The starting design was a 118-residue nanobody against cyanate hydratase from Tylenchina, possibly just one domain of that enzyme. Every structure and binding outcome here was computed, with binding judged from the predicted interface rather than measured.

Target: MTREEVTEKIRVGKVRNGLSWVSIAEKIGKSPEWTTAACLGQFPFSKEEAEKLGELFNLTNEDVAWLQVIPYRNVKHTVPEDPTLYRLHE

Starting nanobody: EVQLVESGGGLVQPGGSLRLSCAASGYSIINYDLGWYRQAPGKGREFVAAIFYDGSTYYADSVKGRFTISRDNSKNTVYLQMNSLRAEDTAVYYCAAFDTYGTEEDYWGQGTQVTVSS

Predicted complex (target, then binder):
Amino acid sequence: MTREEVTEKIRVGKVRNGLSWVSIAEKIGKSPEWTTAACLGQFPFSKEEAEKLGELFNLTNEDVAWLQVIPYRNVKHTVPEDPTLYRLHE
Amino acid sequence: EVQLVESGGGLVQPGGSLRLSCAASGYSIINYDLGWYRQAPGKGREFVAAIFYDGSTYYADSVKGRFTISRDNSKNTVYLQMNSLRAEDTAVYYCAAFDTYGTEEDYWGQGTQVTVSS
């Protein structure tokens, strides 16, 4: 649910700012195809990628943390206790 | 060769109404998110309203309650109904179509002038 809310902020922000998927992909350093899928909620972002999206779309630190969480496809909606502590690479 | 062509602009008095149309040709808009933007003289382009492929709509605060965006996929057209027009609404209005899935090109119209003046 929370990751879905951040996904929606990106979708709306993209159109509000008149941005192409290609331009977003250039900002985060990924392919347009991967960027589209990830921004639509299919993949987690690295910390660096999520931070760049946060700058581009004026996301909160909590939103940026949610972008790094592996998306839940078939799971009941539960919020991790602390999205920052959920990150596995620290 | 997809084109977006705006129409319906013109001169109108404050408090009046106009309806803008943006017609696509060459491809279906069914998988596109569509937006209206405007640019007043000496200012940057600003967002006005959007309608997504699923029908959801979003508006800039300055137009909320006065403007309504709609789409008719069967006519390949998006509309902007503008009511209670004010002098500050004077601008060139552009429509744009953004491919939802990132597999096709995005398109911008050429603009239509809206002038609100006594």
């Amino acid at each position: 649910m929370t990751r879905e809310e951040v996904t929606e902020k990106i979708r709306v922000g993209k159109v509000r700012n008149g941005l192409s998927w290609v331009s977003i992909a250039e900002k985060i350093g990924k392919s347009p195809e991967w960027t589209t899928a990830a921004c639509l909620g299919q993949f987690p972002f690295s910390k660096e990628e999520a931070e760049k999206l946060g700058e581009l779309f004026n996301l909160t630190n909590e939103d940026v943390a949610w972008l790094q969480v592996i998306p839940y496809r078939n799971v009941k909606h539960t919020v991790p206790e602390d999205p920052t502590l959920y990150r596995l690479h620290e | 060769e997809v084109q977006l062509v705006e129409s319906g602009g013109g001169l109108v008095q404050p408090g009046g109404s106009l309806r803008l149309s943006c017609a696509a040709s060459g491809y279906s808009i069914i998988n596109y998110d569509l937006g209206w933007y405007r640019q007043a003289p000496g200012k940057g382009r600003e967002f006005v309203a959007a309608i997504f492929y699923d029908g959801s709509t979003y508006y800039a605060d300055s137009v909320k309650g006065r403007f309504t965006i709609s789409r008719d996929n069967s006519k390949n057209t998006v509309y902007l109904q503008m009511n209670s027009l004010r002098a500050e609404d004077t601008a060139v209005y552009y429509c744009a179509a953004f491919d939802t899935y990132g597999t096709e090109e995005d398109y911008w119209g050429q603009g239509t002038q809206v002038t609100v003046s006594s």

Residues are numbered sequentially along each chain, without an antibody numbering scheme. The nanobody lay against a target helix and the loop following it. Its framework Y37 hydrogen-bonded to the backbone of target V15, and its F47 rested against target R16. CDR2 covered the helix from E8 to V15, while CDR3 reached target G18, L19 and W21.

Each mutant was built on the baseline, the best design up to that point. Changes always refer to nanobody residues.

## Mutant 1: F98Y

F98Y added a hydroxyl to a CDR3 ring that lay against target G18 and L19. Predicted binding was reduced. The model gave no reliable pose, perhaps because the longer, more polar side chain fitted poorly there.

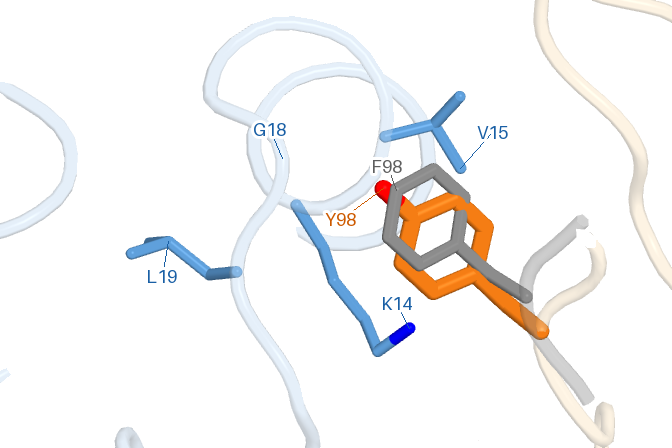
F98Y beside target K14, V15, G18 and L19, with the old side chain gray, the new one orange and target residues blue. Each close-up shows one of several predicted models, with close polar atoms joined by dashes; a bond that most other predictions lack is treated as absent in the text.

## Mutant 2: Y58M

Y58M replaced a CDR2 tyrosine that hydrogen-bonded to target E8 and touched V12. Predicted binding was essentially unchanged, so the change was not kept. Methionine lost the hydrogen bond but contacted target V12 and R16, and nanobody D106 bonded to the target's S20 backbone, plausibly an even trade.

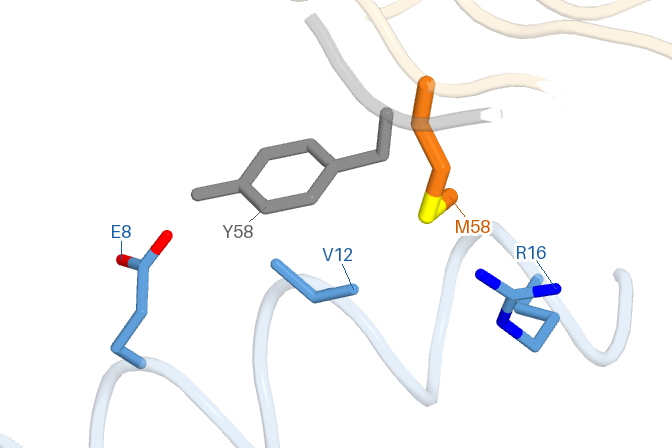
Y58M with target E8, V12 and R16.

## Mutant 3: F52S + Y58L + G102D

F52 covered target R11, V12 and V15, Y58 met E8 and V12, and G102 grazed W21 and T36. Changing all three sharply reduced predicted binding, leaving no dependable pose. Losing both aromatic rings may have cost too much packing, but no single change can be blamed.

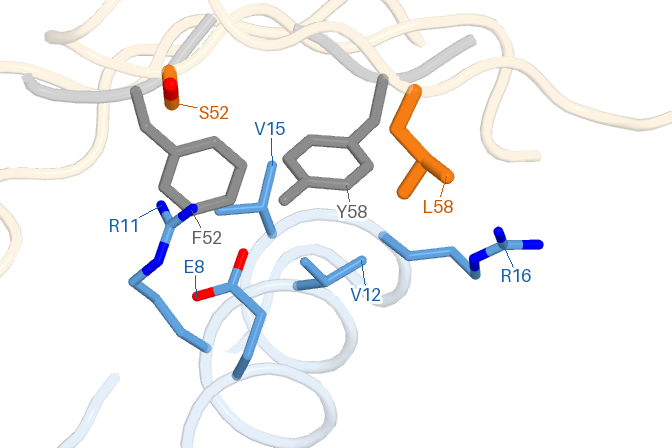
Y58L and F52S with target E8, R11, V12, V15 and R16.

## Mutant 4: F98L

F98L exchanged the ring against target G18 and L19 for a smaller aliphatic group. Predicted binding improved, and this became the baseline. Leucine contacted target V15 and G18, and nanobody W108 also reached G18. A more compact hydrophobic side chain probably let the surfaces settle together.

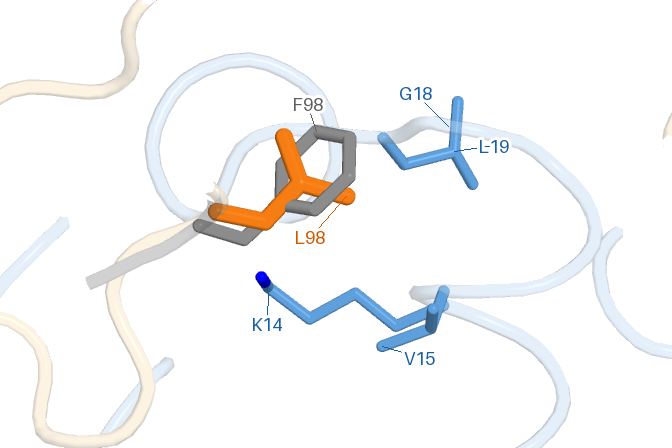
F98L with target K14, V15, G18 and L19.

## Mutant 5: D106N

D106N removed the charge from a CDR3 residue resting on target S20. This left predicted binding about the same and was set aside. Asparagine added hydrogen bonds to the target backbone at G18 and L19, and nanobody F47 and A50 met target V15. Nanobody L98 lost target G18, however, possibly offsetting those gains.

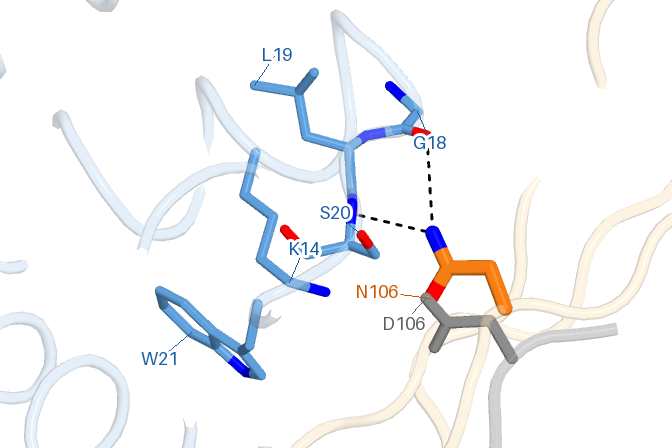
D106N with target G18, L19 and S20.

## Mutant 6: D33F + G102L

Hydrophobic residues replaced CDR1's D33, which touched target V15, and G102, which skimmed W21 and T36. The pair was expected to reduce affinity greatly. No trustworthy pose emerged, and crowding at either position is only a guess.

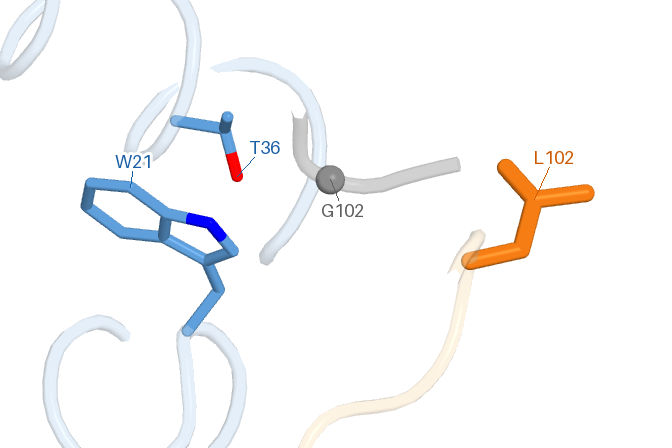
G102L near target W21 and T36, overlaid on the earlier design's pose.

## Mutant 7: L98T

L98T put a small polar residue where leucine met target V15 and G18. Predicted binding was strongly reduced, and the model could not place the nanobody reliably. Threonine was probably too short and polar to reproduce leucine's packing.

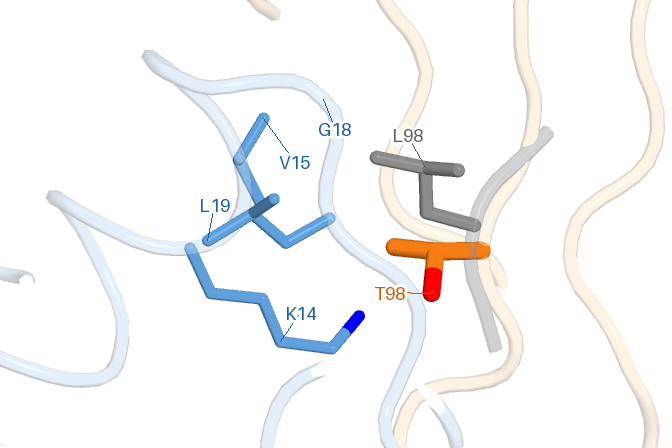
L98T near target V15 and G18, overlaid on the earlier design's pose.

## Mutant 8: D99N + T100Y

D99 used its backbone to hydrogen-bond to target K14 and W21, as T100 did to W21. With both replaced, predicted binding was unchanged, and the baseline stayed. Those bonds survived, as backbone interactions often can. The new tyrosine reached target L40, P80 and the T78 backbone, while nanobody Y101 and T103 met target T36 and P32. Why these additions brought no gain is unclear.

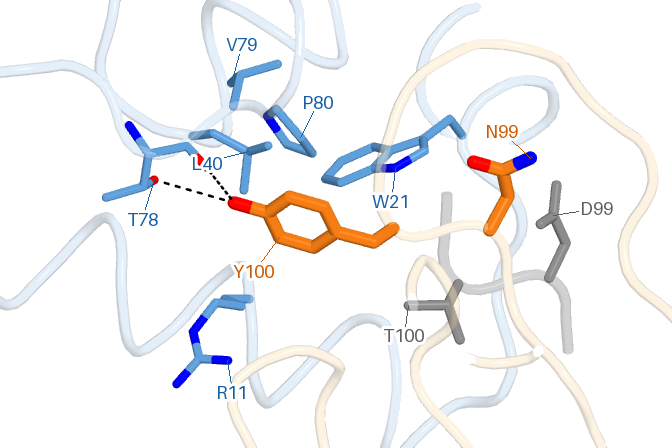
T100Y and D99N with target W21, L40, T78 and P80.

## Mutant 9: Y58M + D106H

In the baseline, Y58 touched target V12 and D106 touched S20. Replacing them made little difference to predicted binding, and neither change was retained. Methionine spread across target V12, V15 and R16, and histidine hydrogen-bonded to S20. Both positions appeared tolerant of substitution.

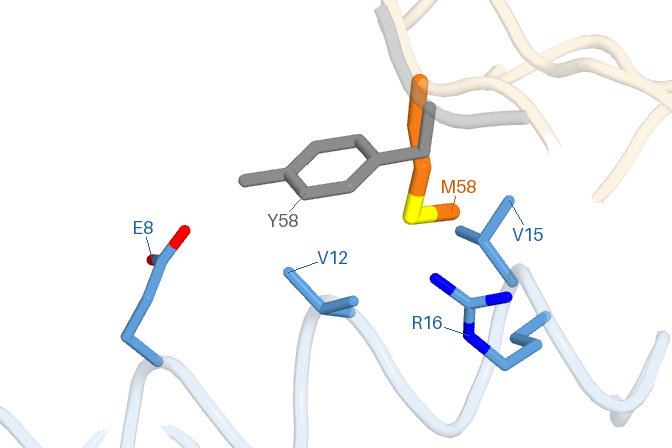
Y58M with target E8, V12, V15 and R16.

## Mutant 10: D33Q + D99E

These changes lengthened D33, beside target V15, and D99, whose backbone bonded to K14 and W21. Predicted binding fell steeply, with no credible pose. Either site may have lacked room, even for chemically similar replacements.

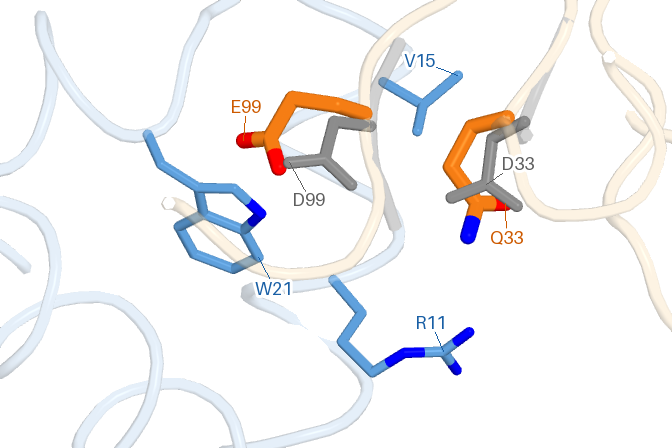
D99E and D33Q near target R11, V15 and W21, overlaid on the earlier design's pose.

## Mutant 11: D99W

D99W placed a large ring on the residue bonded through its backbone to target K14 and W21. It was expected to reduce affinity. Tryptophan only brushed those residues, although nanobody G102 gained a backbone bond to target T36. Since the small asparagine had preserved the original bonds, bulk probably displaced the loop.

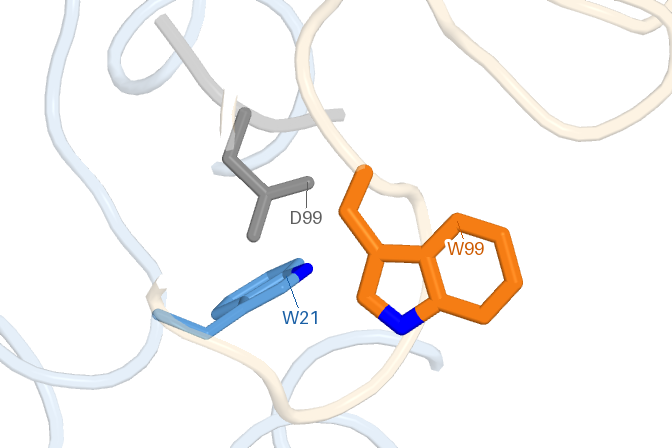
D99W beside target W21.

## Mutant 12: D33Y + T100I + D106T

The outgoing D33 contacted target V15, T100 had a backbone bond to W21, and D106 lay against S20. Predicted binding was greatly reduced. Without a reliable pose, the three contributions could not be separated.

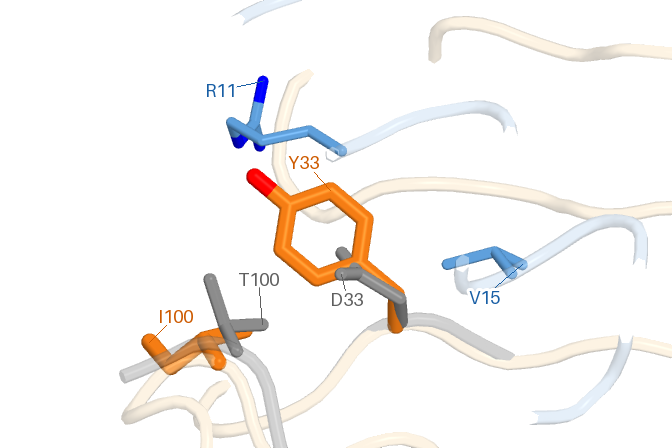
T100I and D33Y near target R11 and V15, overlaid on the earlier design's pose.

## Mutant 13: L98P

L98P introduced proline at the contact with target V15 and G18. A large reduction in predicted binding followed, and the pose was uncertain. Proline lacks leucine's reach and restricts the backbone, so it may have distorted the base of CDR3.

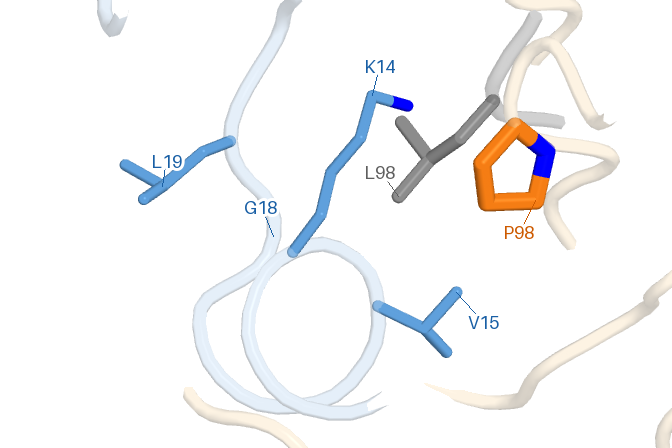
L98P with target K14, V15, G18 and L19.

## Mutant 14: D33E + L98K + D106N

Here the old residues were D33 against target V15, L98 against V15 and G18, and D106 against S20. Predicted binding was much reduced, with no convincing pose. D106N alone had been neutral, which casts suspicion on the longer acid at 33 or the charge at hydrophobic position 98.

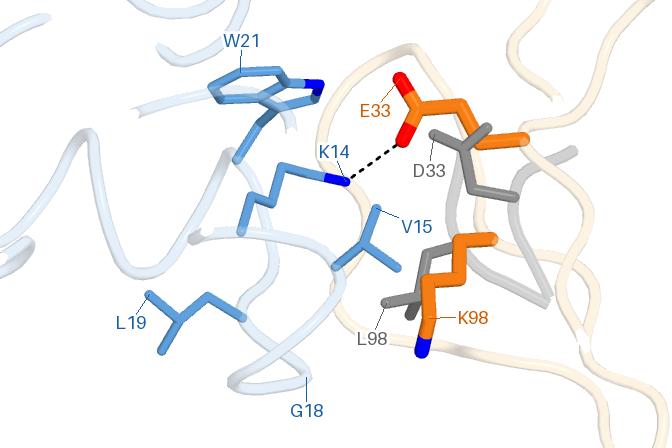
L98K and D33E with target K14, V15, G18 and W21.

## Mutant 15: Y58E

Y58E put an acid in place of the tyrosine touching target V12. The change was expected to enhance affinity and joined F98L in the baseline. Glutamate kept the V12 contact and formed a salt bridge with target R16. Methionine had reached the same arginine without benefit, suggesting that complementary charge made the difference.

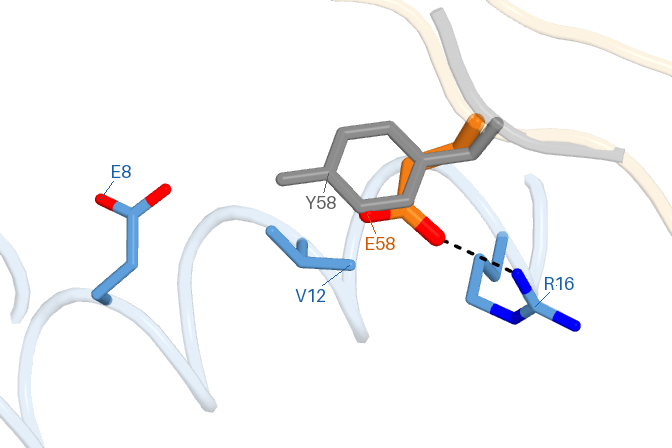
Y58E with target E8, V12 and R16.

## Mutant 16: F52L + S56L + G102Y

F52 lay on target V12 and V15, S56 had no consistent partner, and G102 lightly touched W21 and T36. Together the changes improved predicted binding, and all were carried forward.

L52 now met target R11, L56 met E8, and Y102 spread over W21, V22, P32, E33 and T36. Nanobody D54 also formed a salt bridge with target R11, though nanobody D106 lost target S20. Broader coverage probably helped, but the credit belongs to the group.

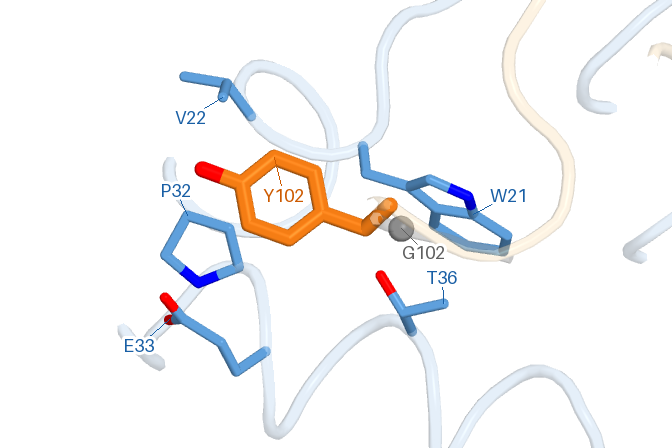
G102Y with target W21, V22, P32, E33 and T36.

## Mutant 17: T103V + D106N

T103 had no persistent target contact, and D106 by now only grazed target S20. Predicted binding was improved, making this the baseline.

V103 lay against target P32 and E33, and N106 restored the S20 contact. Nanobody D99 gained a salt bridge with target K14 and now bonded to the W21 backbone, while nanobody Y101 and Y102 lost packing with target L40 and W21, respectively. Valine plausibly suited the nonpolar proline ring, but D106N, neutral earlier, may also have helped in this setting.

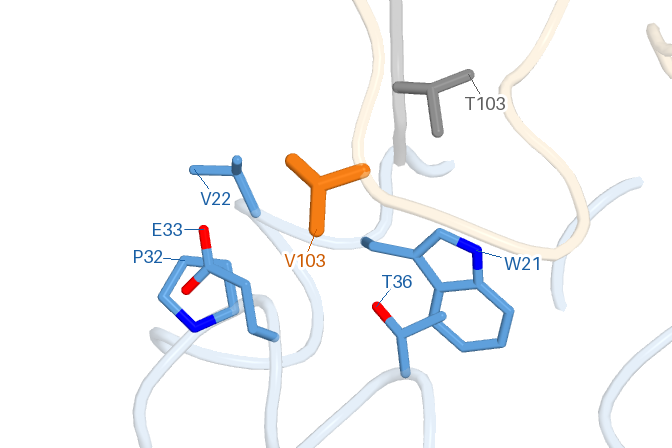
T103V near target P32 and E33, with the old nanobody overlaid on the new pose.

## Mutant 18: L98E + D99Y + Y102Q

L98 contacted target V15 and G18, D99 held K14 and W21, and Y102 skimmed W21 and T36. The combination was expected to reduce affinity severely. E98 took over the bonds to target K14 and W21, while Y99 and Q102 made only faint contact. Nanobody N106 and W108 lost target S20 and G18. The relocated salt bridge apparently could not replace the lost packing.

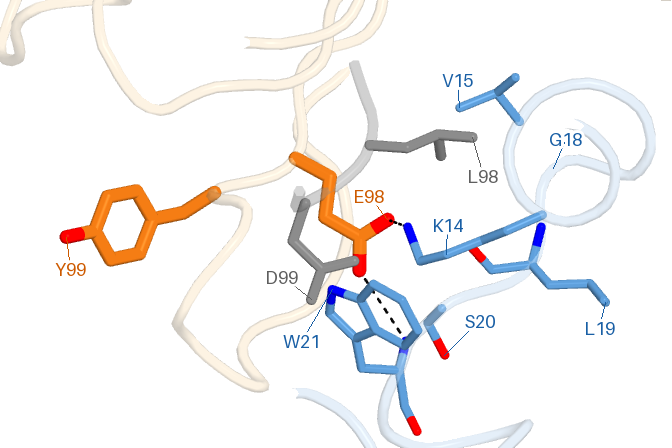
L98E and D99Y with target K14, V15, G18, S20 and W21.

## Mutant 19: T100I

T100I made a polar residue hydrophobic where the backbone bonded to target W21. Predicted binding dropped markedly. The bond persisted, but nanobody V103 lost target P32 and E33, even as nanobody Y102 gained P32 and D33 gained target V15. The loop may have shifted, though these contacts do not fully explain so large a loss.

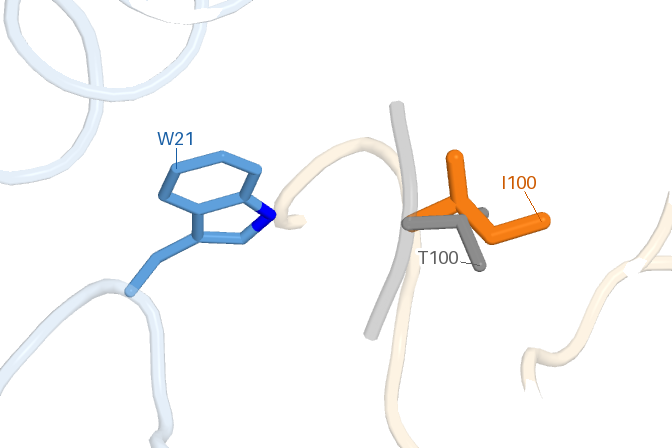
T100I beside target W21.

## What the target wants

Mutant 17 was the best design overall, carrying F52L + S56L + Y58E + F98L + G102Y + T103V + D106N. Its modelled interface was confident, and its predicted binding was far better than the starting design's.

Final nanobody: EVQLVESGGGLVQPGGSLRLSCAASGYSIINYDLGWYRQAPGKGREFVAAILYDGLTEYADSVKGRFTISRDNSKNTVYLQMNSLRAEDTAVYYCAALDTYYVEENYWGQGTQVTVSS

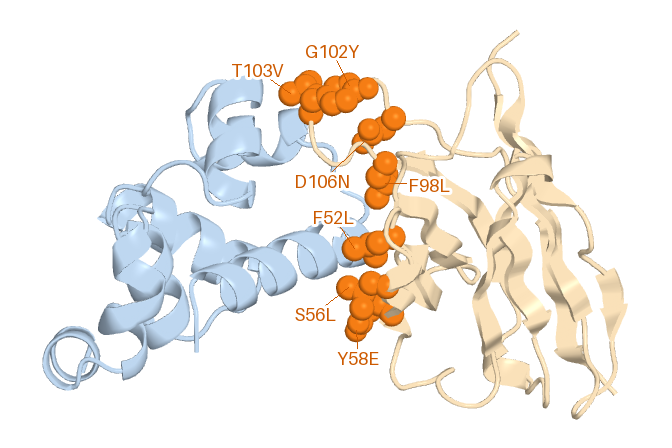
The final complex, with the target pale blue, the nanobody pale orange and side chains that differ from the start as orange spheres.

The predictions favor a hydrophobic center bordered by acids. On the nanobody, leucine at 98 covers target V15 and G18, supported by Y37, A50 and W108. Nanobody D54, E58 and D99 pair with target R11, R16 and K14, respectively, and the backbone at 99 and 100 holds target K14 and W21. At the edges, the predictions favor L52 and L56 against target R11 and E8, accompanied by Y102, and V103 and N106 against target P32, E33 and S20, though these gains came only in combinations.

They argue against polar residues or proline at nanobody position 98, bulk at 99 and isoleucine at 100. Nanobody D33 seems safest left alone, since every mutant altering it fared much worse, albeit always alongside other changes. Extra contacts alone often brought no predicted gain, while the clearest single improvements came from a better-fitting hydrophobic side chain and a matching charge.